# Shaping a minibinder against a YqcC-like protein

The target, a YqcC-like domain-containing protein from Alteromonas halophila: MAGAGNTVSQQVQQLLAQLEAELKKQGEWATISPHPSQLASQAPFAVDTLTFCEWLQFIFLPKLSALVEQGQPLPPMAIAPAAEVYLPQQLEQGAEEVIAVLVKLDAMANNA

The starting minibinder, 66 residues long: SRERLERIAAMSEEELERLFRELGRREREFMGSPSGRPPSREEAREIAEDGLEAKAILQELRRRAQ

Modelled complex:
């Protein structure tokens, strides 16, 4: 794999790491996992049981990471527009930095 | 928003429960789209707003139960 350059898979992995780093920078990276019943929510973005940052950490990131590890393409998605609704209500600052990473992830999924 | 909260506060419990079920129905129809195309920006924002509406309904029902 040496010398293969940046694959779509590698670029997505870098964006997932950047998303984790941005969440940590904003103090929104939890060290304790939510109860399994919260993760099983049927509501959009689990909004009844999770904050949006928790949804990113415990549902979105693991799902995309697993797809990348399995060599699967990302599904078409539009997470950044949803984040524009939720993050300003959760974060006093830094929402734009998190949203910028999500814009790039959406683009990777939709242009692949 | 203040307007959302005022509207919800004026609704009966039956109306709130009916609206909550309708918001869930809209999300399931959105998520079940067979097109495979990316959701539009507007569609994604609408579903996110439905989530905020649903959360506000639950908060109001909880408030009334106190």
């Amino acid at each position: 794999m040496a010398g293969a350059g940046n694959t779509v898979s590698q670029q997505v992995q870098q964006l997932l790491a950047q998303l984790e780093a941005e969440l940590k920078k904003q103090g929104e990276w939890a060290t304790i996992s939510p109860h399994p019943s919260q993760l099983a929510s049927q509501a959009p973005f689990a909004v009844d049981t999770l904050t949006f940052c928790e949804w990113l950490q415990f549902i979105f990131l693991p799902k995309l990471s697993a797809l990348v590890e399995q060599g699967q393409p990302l599904p078409p998605m539009a997470i950044a527009p949803a984040a524009e609704v939720y993050l300003p209500q959760q974060l006093e600052q830094g929402a734009e930095e998190v949203i910028a990473v999500l814009v790039k992830l959406d683009a990777m999924a939709n242009n692949a | 928003s203040r307007e959302r909260l005022e509207r919800i506060a004026a609704m009966s419990e039956e109306e709130l429960e009916r609206l909550f079920r309708e918001l869930g129905r809209r999300e399931r129809e959105f998520m079940g789209s067979p097109s495979g195309r990316p959701p539009s920006r507007e569609e994604a924002r609408e579903i996110a707003e439905d989530g905020l509406e649903a959360k506000a309904i639950l908060q109001e029902l909880r408030r009334r139960a106190q």

The site spans two main stretches of the target. A loop from Ser41 to Asp48 displays Ala43, Pro44, Phe45 and Val47. A second loop, Pro75 to Ala78, leads into a helix bearing Pro81, Ala82, Glu84, Val85 and Tyr86. The binder's second helix meets the first loop, its Pro38 and Pro39 rest on the second, and its third helix lies along the target helix, where binder Arg41 and Arg45 form salt bridges with Glu84.

All structures and binding effects described here are computed predictions, not measurements.

## The third helix and the loop before it

Step 1 changes binder Lys55, which rests against target Val47, to Leu. The modelled interface improves greatly, and this design becomes the reference, the best so far and the basis for further substitutions. Leu55 touches both Val47 and Asp48, while binder Glu27 gains target Phe45 and binder Met31 gains target Ile79. A compact nonpolar side chain probably suits the valine better than a flexible, charged one.

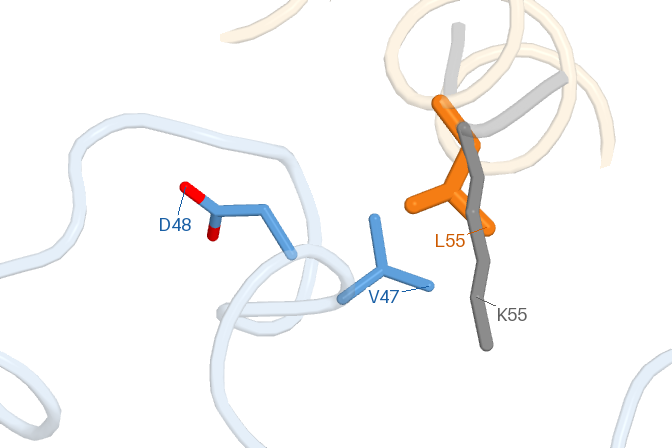
Lys55 to Leu beside target Val47 and Asp48, with the old side chain gray, the new one orange and target residues blue. In every panel, a dashed line is a polar contact in that particular model; the text goes by what most predictions agree on, which may be fewer bonds.

Step 2 changes binder Gly51, which grazes target Pro44, Val47 and Tyr86, to Tyr. The variant scores far below the reference and is dropped. The model cannot place this binder with confidence, so there are no new contacts to interpret. Plausibly, the helix passes too close to the target to admit a ring.

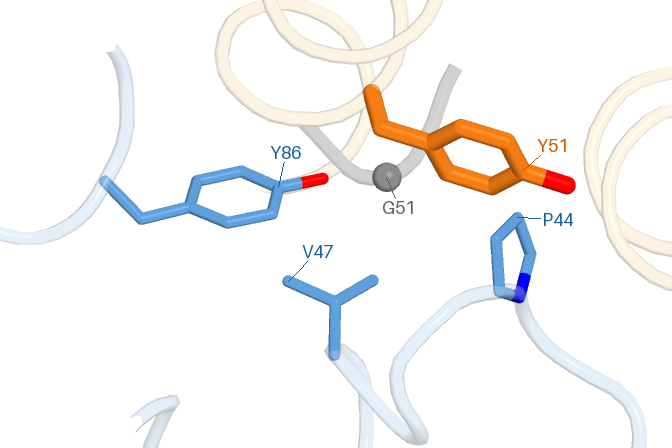
Gly51 to Tyr, with target Pro44, Val47 and Tyr86.

In step 3, Arg37, a binder loop residue that brushes target Pro76, becomes Trp. This is predicted to destabilize the complex severely, and Arg37 stays. The indole meets target Phe60, Lys63, Leu64, Leu67, Pro75, Met77 and Ile79, but the binder shifts, and its Phe20, Glu27 and Met31 lose target Ala43, Phe45 and Ile79, respectively. Reaching the new hydrophobic patch apparently costs more than it returns.

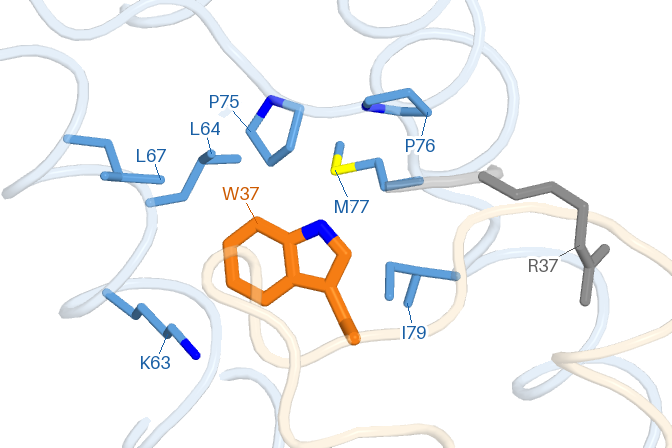
Arg37 to Trp, with the old binder laid onto the new pose, near target Lys63, Leu64, Leu67, Pro75, Met77 and Ile79.

Step 4 changes binder Ala44, which lies against target Ala78 and Pro81, to Ile. The substitution is expected to enhance affinity and enters the reference. Ile44 keeps both contacts and adds target Ala82, suggesting that its branched side chain fills spare nonpolar space.

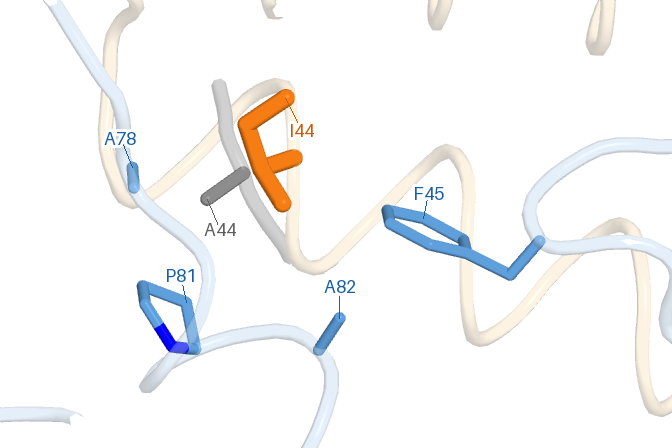
Ala44 to Ile, with target Phe45, Ala78, Pro81 and Ala82.

## The second helix and its surroundings

Step 5 changes binder Phe20 to Leu and Asp50 to Glu. Phe20 touches target Ala43; Asp50, on the third helix, has no lasting target contact. The pair scores above the reference, and both are carried forward. Leu20 still meets Ala43 and Glu50 finds no steady partner, so the contacts do not explain the gain, and neither substitution can be credited alone.

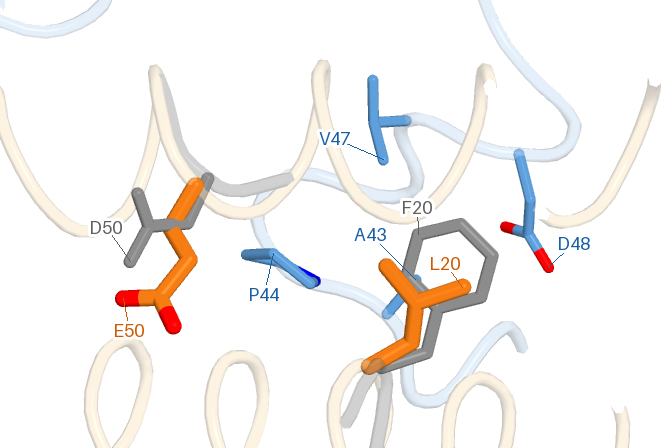
Phe20 to Leu and Asp50 to Glu, with target Ala43, Pro44, Val47 and Asp48.

Step 6 changes Gly32, in the binder's loop and just within reach of target Pro75, to Arg. Predicted affinity is essentially unchanged, and the reference stands. The arginine makes no persistent target contact and probably faces solvent.

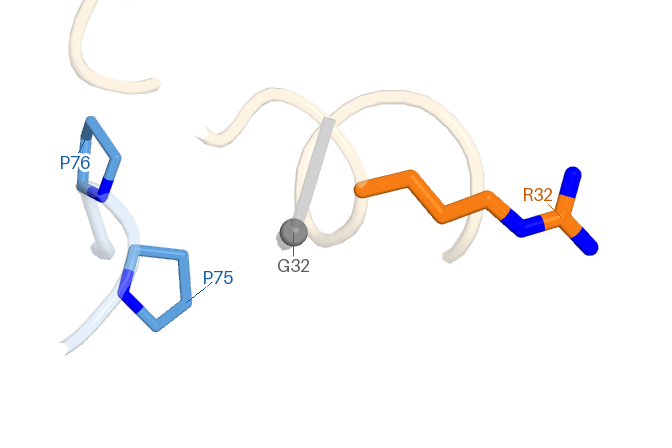
Gly32 to Arg near target Pro75 and Pro76.

Step 7 combines binder Arg25 to Ile with Phe30 to Asn. The original residues only skim target Gln42 and Pro76, respectively. The variant scores about level with the reference and is not kept. Ile25 has no stable contact and Asn30 still skims Pro76, consistent with both positions being peripheral.

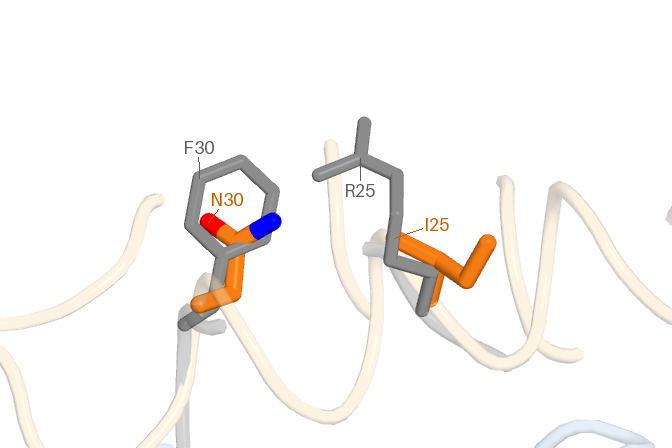
Arg25 to Ile and Phe30 to Asn, with no target residue close enough to draw.

## Around target Pro44

Step 8 changes binder Gly51, now in faint contact with target Pro44 and Val47, to Asp. By the model, this design is far less likely to bind, so glycine remains. Asp51 presses on both residues and hydrogen-bonds to target Tyr86, but binder Ala48 loses target Ala82. Burying a carboxylate may be costly, though the similar outcome with Tyr points to lack of room as the shared cause.

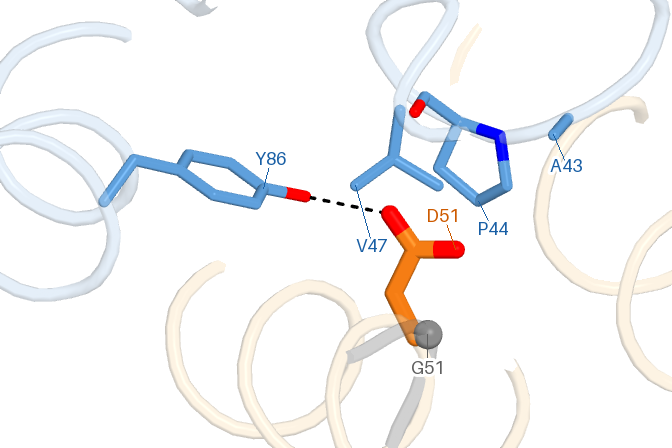
Gly51 to Asp, with target Ala43, Pro44, Val47 and Tyr86.

Step 9 changes binder Leu20 to Val and Leu23 to Phe. These leucines rest on target Ala43 and Pro44, respectively. The modelled interface deteriorates sharply, and the pair is discarded. Both contacts persist, and binder Leu58 even gains target Asp48, so the contacts offer no explanation. Valine's lower helix propensity or the ring's bulk could be responsible.

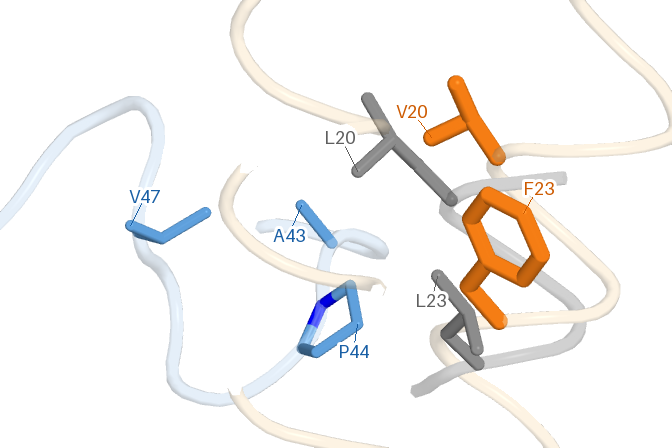
Leu20 to Val and Leu23 to Phe, with target Ala43, Pro44 and Val47.

## Beside target Glu84 and Val85

Step 10 changes binder Arg45 to His. The arginine forms a salt bridge with target Glu84 and leans on Val85. The complex is predicted to be about as stable as before, and the reference is retained. His45 keeps only the Val85 contact. The bridge seems dispensable, perhaps because binder Arg41 also pairs with Glu84.

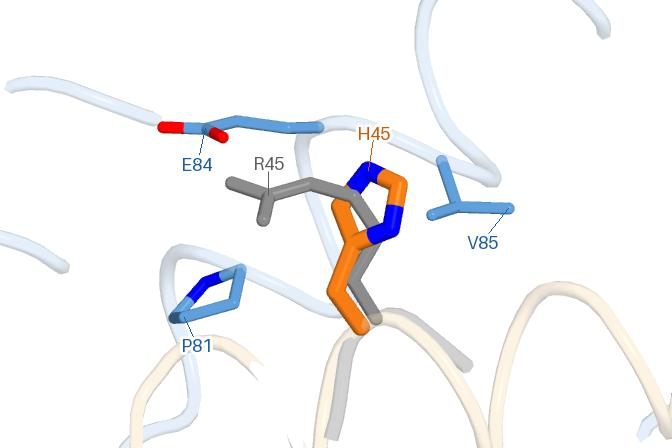
Arg45 to His, with target Pro81, Glu84 and Val85.

Step 11 changes the same Arg45 to Val, and binder Arg21, which lies against target Gln42, to Glu. Expected affinity hardly moves, and neither is adopted. Val45 touches Val85 without a bridge, Glu21 only grazes Gln42, and binder Ala48 loses target Ala82. Position 45 again appears not to need a positive charge.

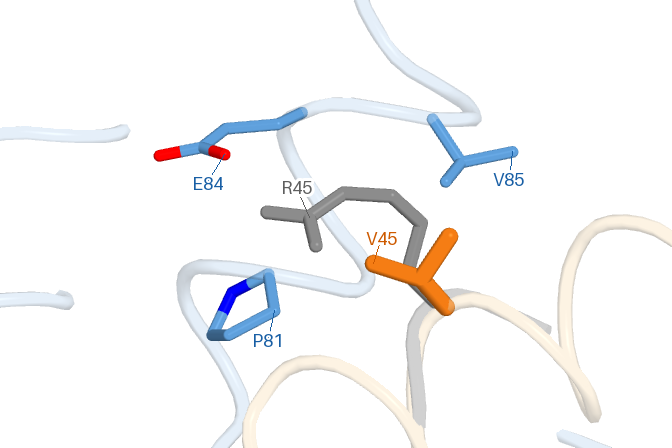
Arg45 to Val, with target Pro81, Glu84 and Val85.

## Facing target Gln42 to Phe45

Step 12 changes binder Arg21 to Gly and Glu27 to Pro. Arg21 contacts target Gln42, and Glu27 lies across target Pro44 and Phe45. The pair is expected to reduce affinity greatly and is rejected. Neither new residue holds a target contact, and binder Leu20, Leu23 and Arg28 lose their grip on the same loop. Binder Phe30 instead reaches target Trp55, and binder Gly32 forms a backbone hydrogen bond with target Pro76. Glycine and proline both disfavor helices, so either may disturb the second helix.

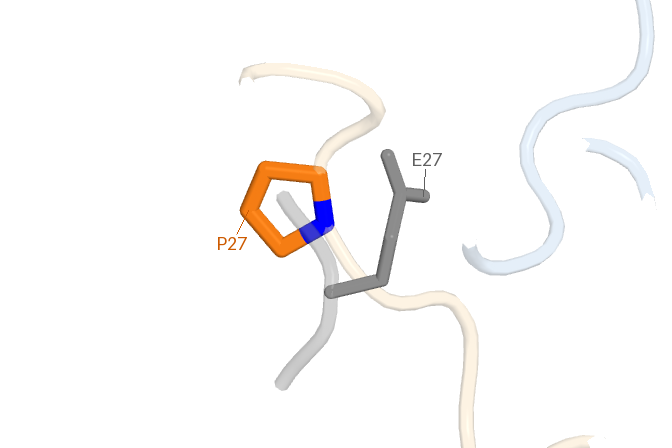
Glu27 to Pro, with the old binder laid onto the new pose and no target residue close enough to draw.

Step 13 changes the same Glu27 to Gly, and binder Arg28, which hydrogen-bonds to the backbone of target Gln42, to Phe. The result scores far below the reference and is set aside. Gly27 has no steady contact, and Phe28 takes over Pro44 and Phe45. The binder shifts: its Phe30 meets target Trp55, Phe60 and Lys63, while its Leu20, Leu23 and Pro39 lose target Ala43, Pro44 and Pro76. As in step 3, new aromatic contacts seem not to compensate for displaced ones.

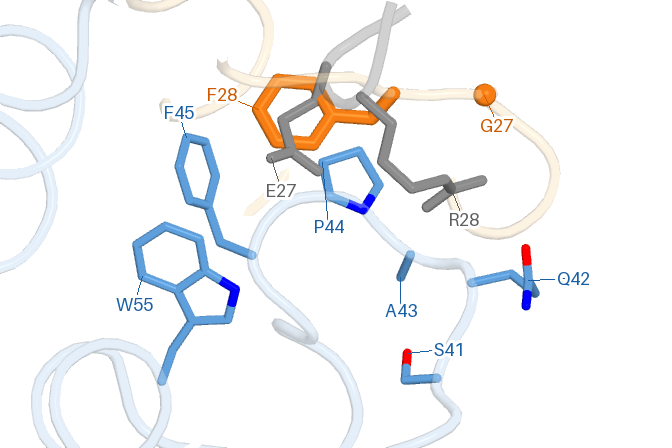
Glu27 to Gly and Arg28 to Phe, with target Ser41 through Phe45 and Trp55.

In step 14, binder Arg25, in marginal contact with target Gln42, becomes Gln. The modelled interface holds about steady, leaving the reference in place. Gln25 has no lasting partner, like Ile before it, suggesting that this position contributes little.

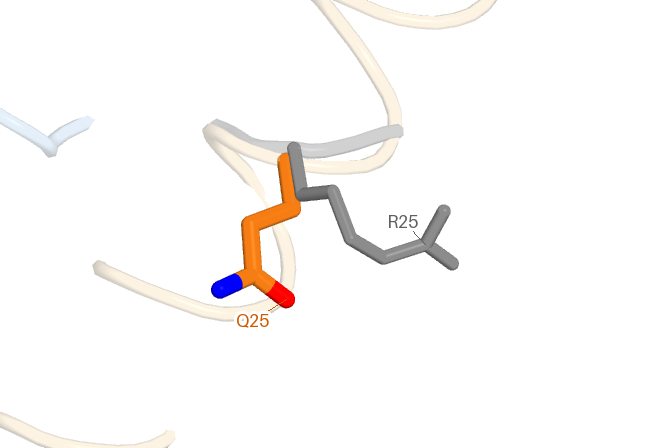
Arg25 to Gln, with no target residue near enough to show.

Step 15 changes binder Leu23, which sits on target Pro44, to Asp. The substitution is predicted to destabilize the complex strongly, and leucine stays. Asp23 makes no steady target contact. A short, charged side chain is probably unable to replace the nonpolar surface covering the proline ring.

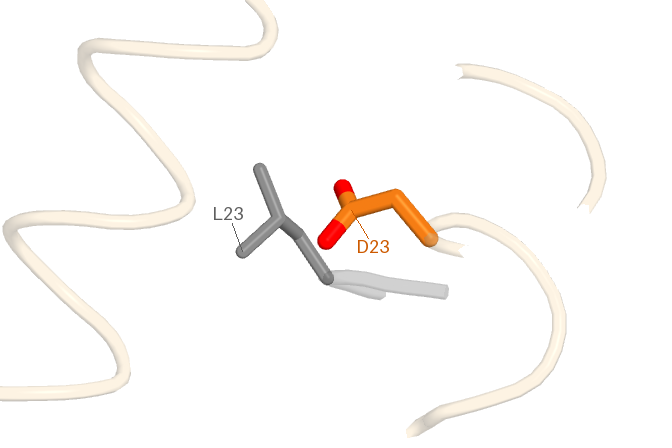
Leu23 to Asp, with the old binder laid onto the new pose and no target residue near enough to show.

Step 16 changes binder Arg28 to Gln and Gly32 to Tyr. Arg28 bonds to the backbone of target Gln42, and Gly32 brushes target Pro75. By the model, the variant is about as likely to bind as the reference, and it is not taken up. Gln28 loses the hydrogen bond, while Tyr32 meets target Lys63. Both effects may be small, or they may cancel.

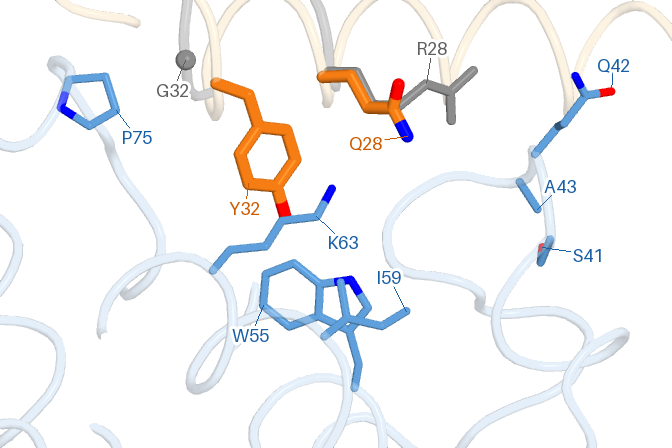
Arg28 to Gln and Gly32 to Tyr, with target residues including Gln42, Trp55, Lys63 and Pro75.

## The whole interface

The best design is the reference from step 5, which carries Lys55 to Leu, Ala44 to Ile, Phe20 to Leu and Asp50 to Glu. It scores far above the starting design, and its interface is predicted with confidence.

Its sequence: SRERLERIAAMSEEELERLLRELGRREREFMGSPSGRPPSREEIREIAEEGLEALAILQELRRRAQ

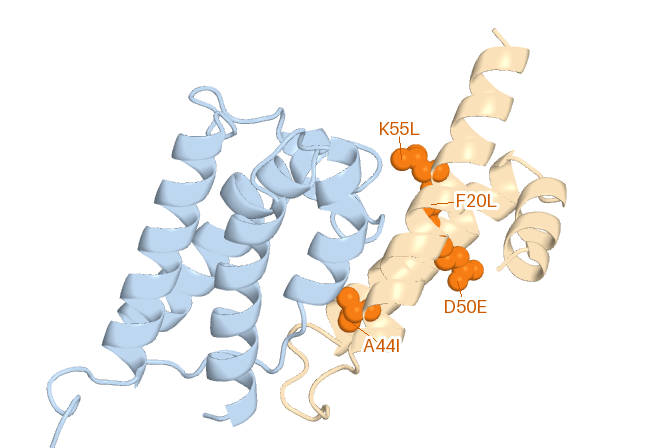
The final complex, with the target pale blue, the binder pale orange and side chains that differ from the start as orange spheres.

The predictions favor medium-sized aliphatic side chains on the binder: Leu55 against target Val47 and Asp48, Ile44 against target Ala78, Pro81 and Ala82, and Leu23 on target Pro44. Binder Leu20 on target Ala43, and binder Glu27 across target Pro44 and Phe45, also appear favored, though the evidence comes from paired substitutions. Binder position 51 fares best as glycine. The binder's Met31, Pro38, Pro39, Arg41, Ala48 and Leu52 help cover target Pro76 to Tyr86, but their preferences are untested.

Binder positions 25, 32 and 45 tolerate every replacement tried. The predictions disfavor added bulk at 51, a carboxylate at 23, helix-breaking residues in the second helix, and aromatic contacts gained by pulling the binder off the target's Ala43 to Phe45 stretch.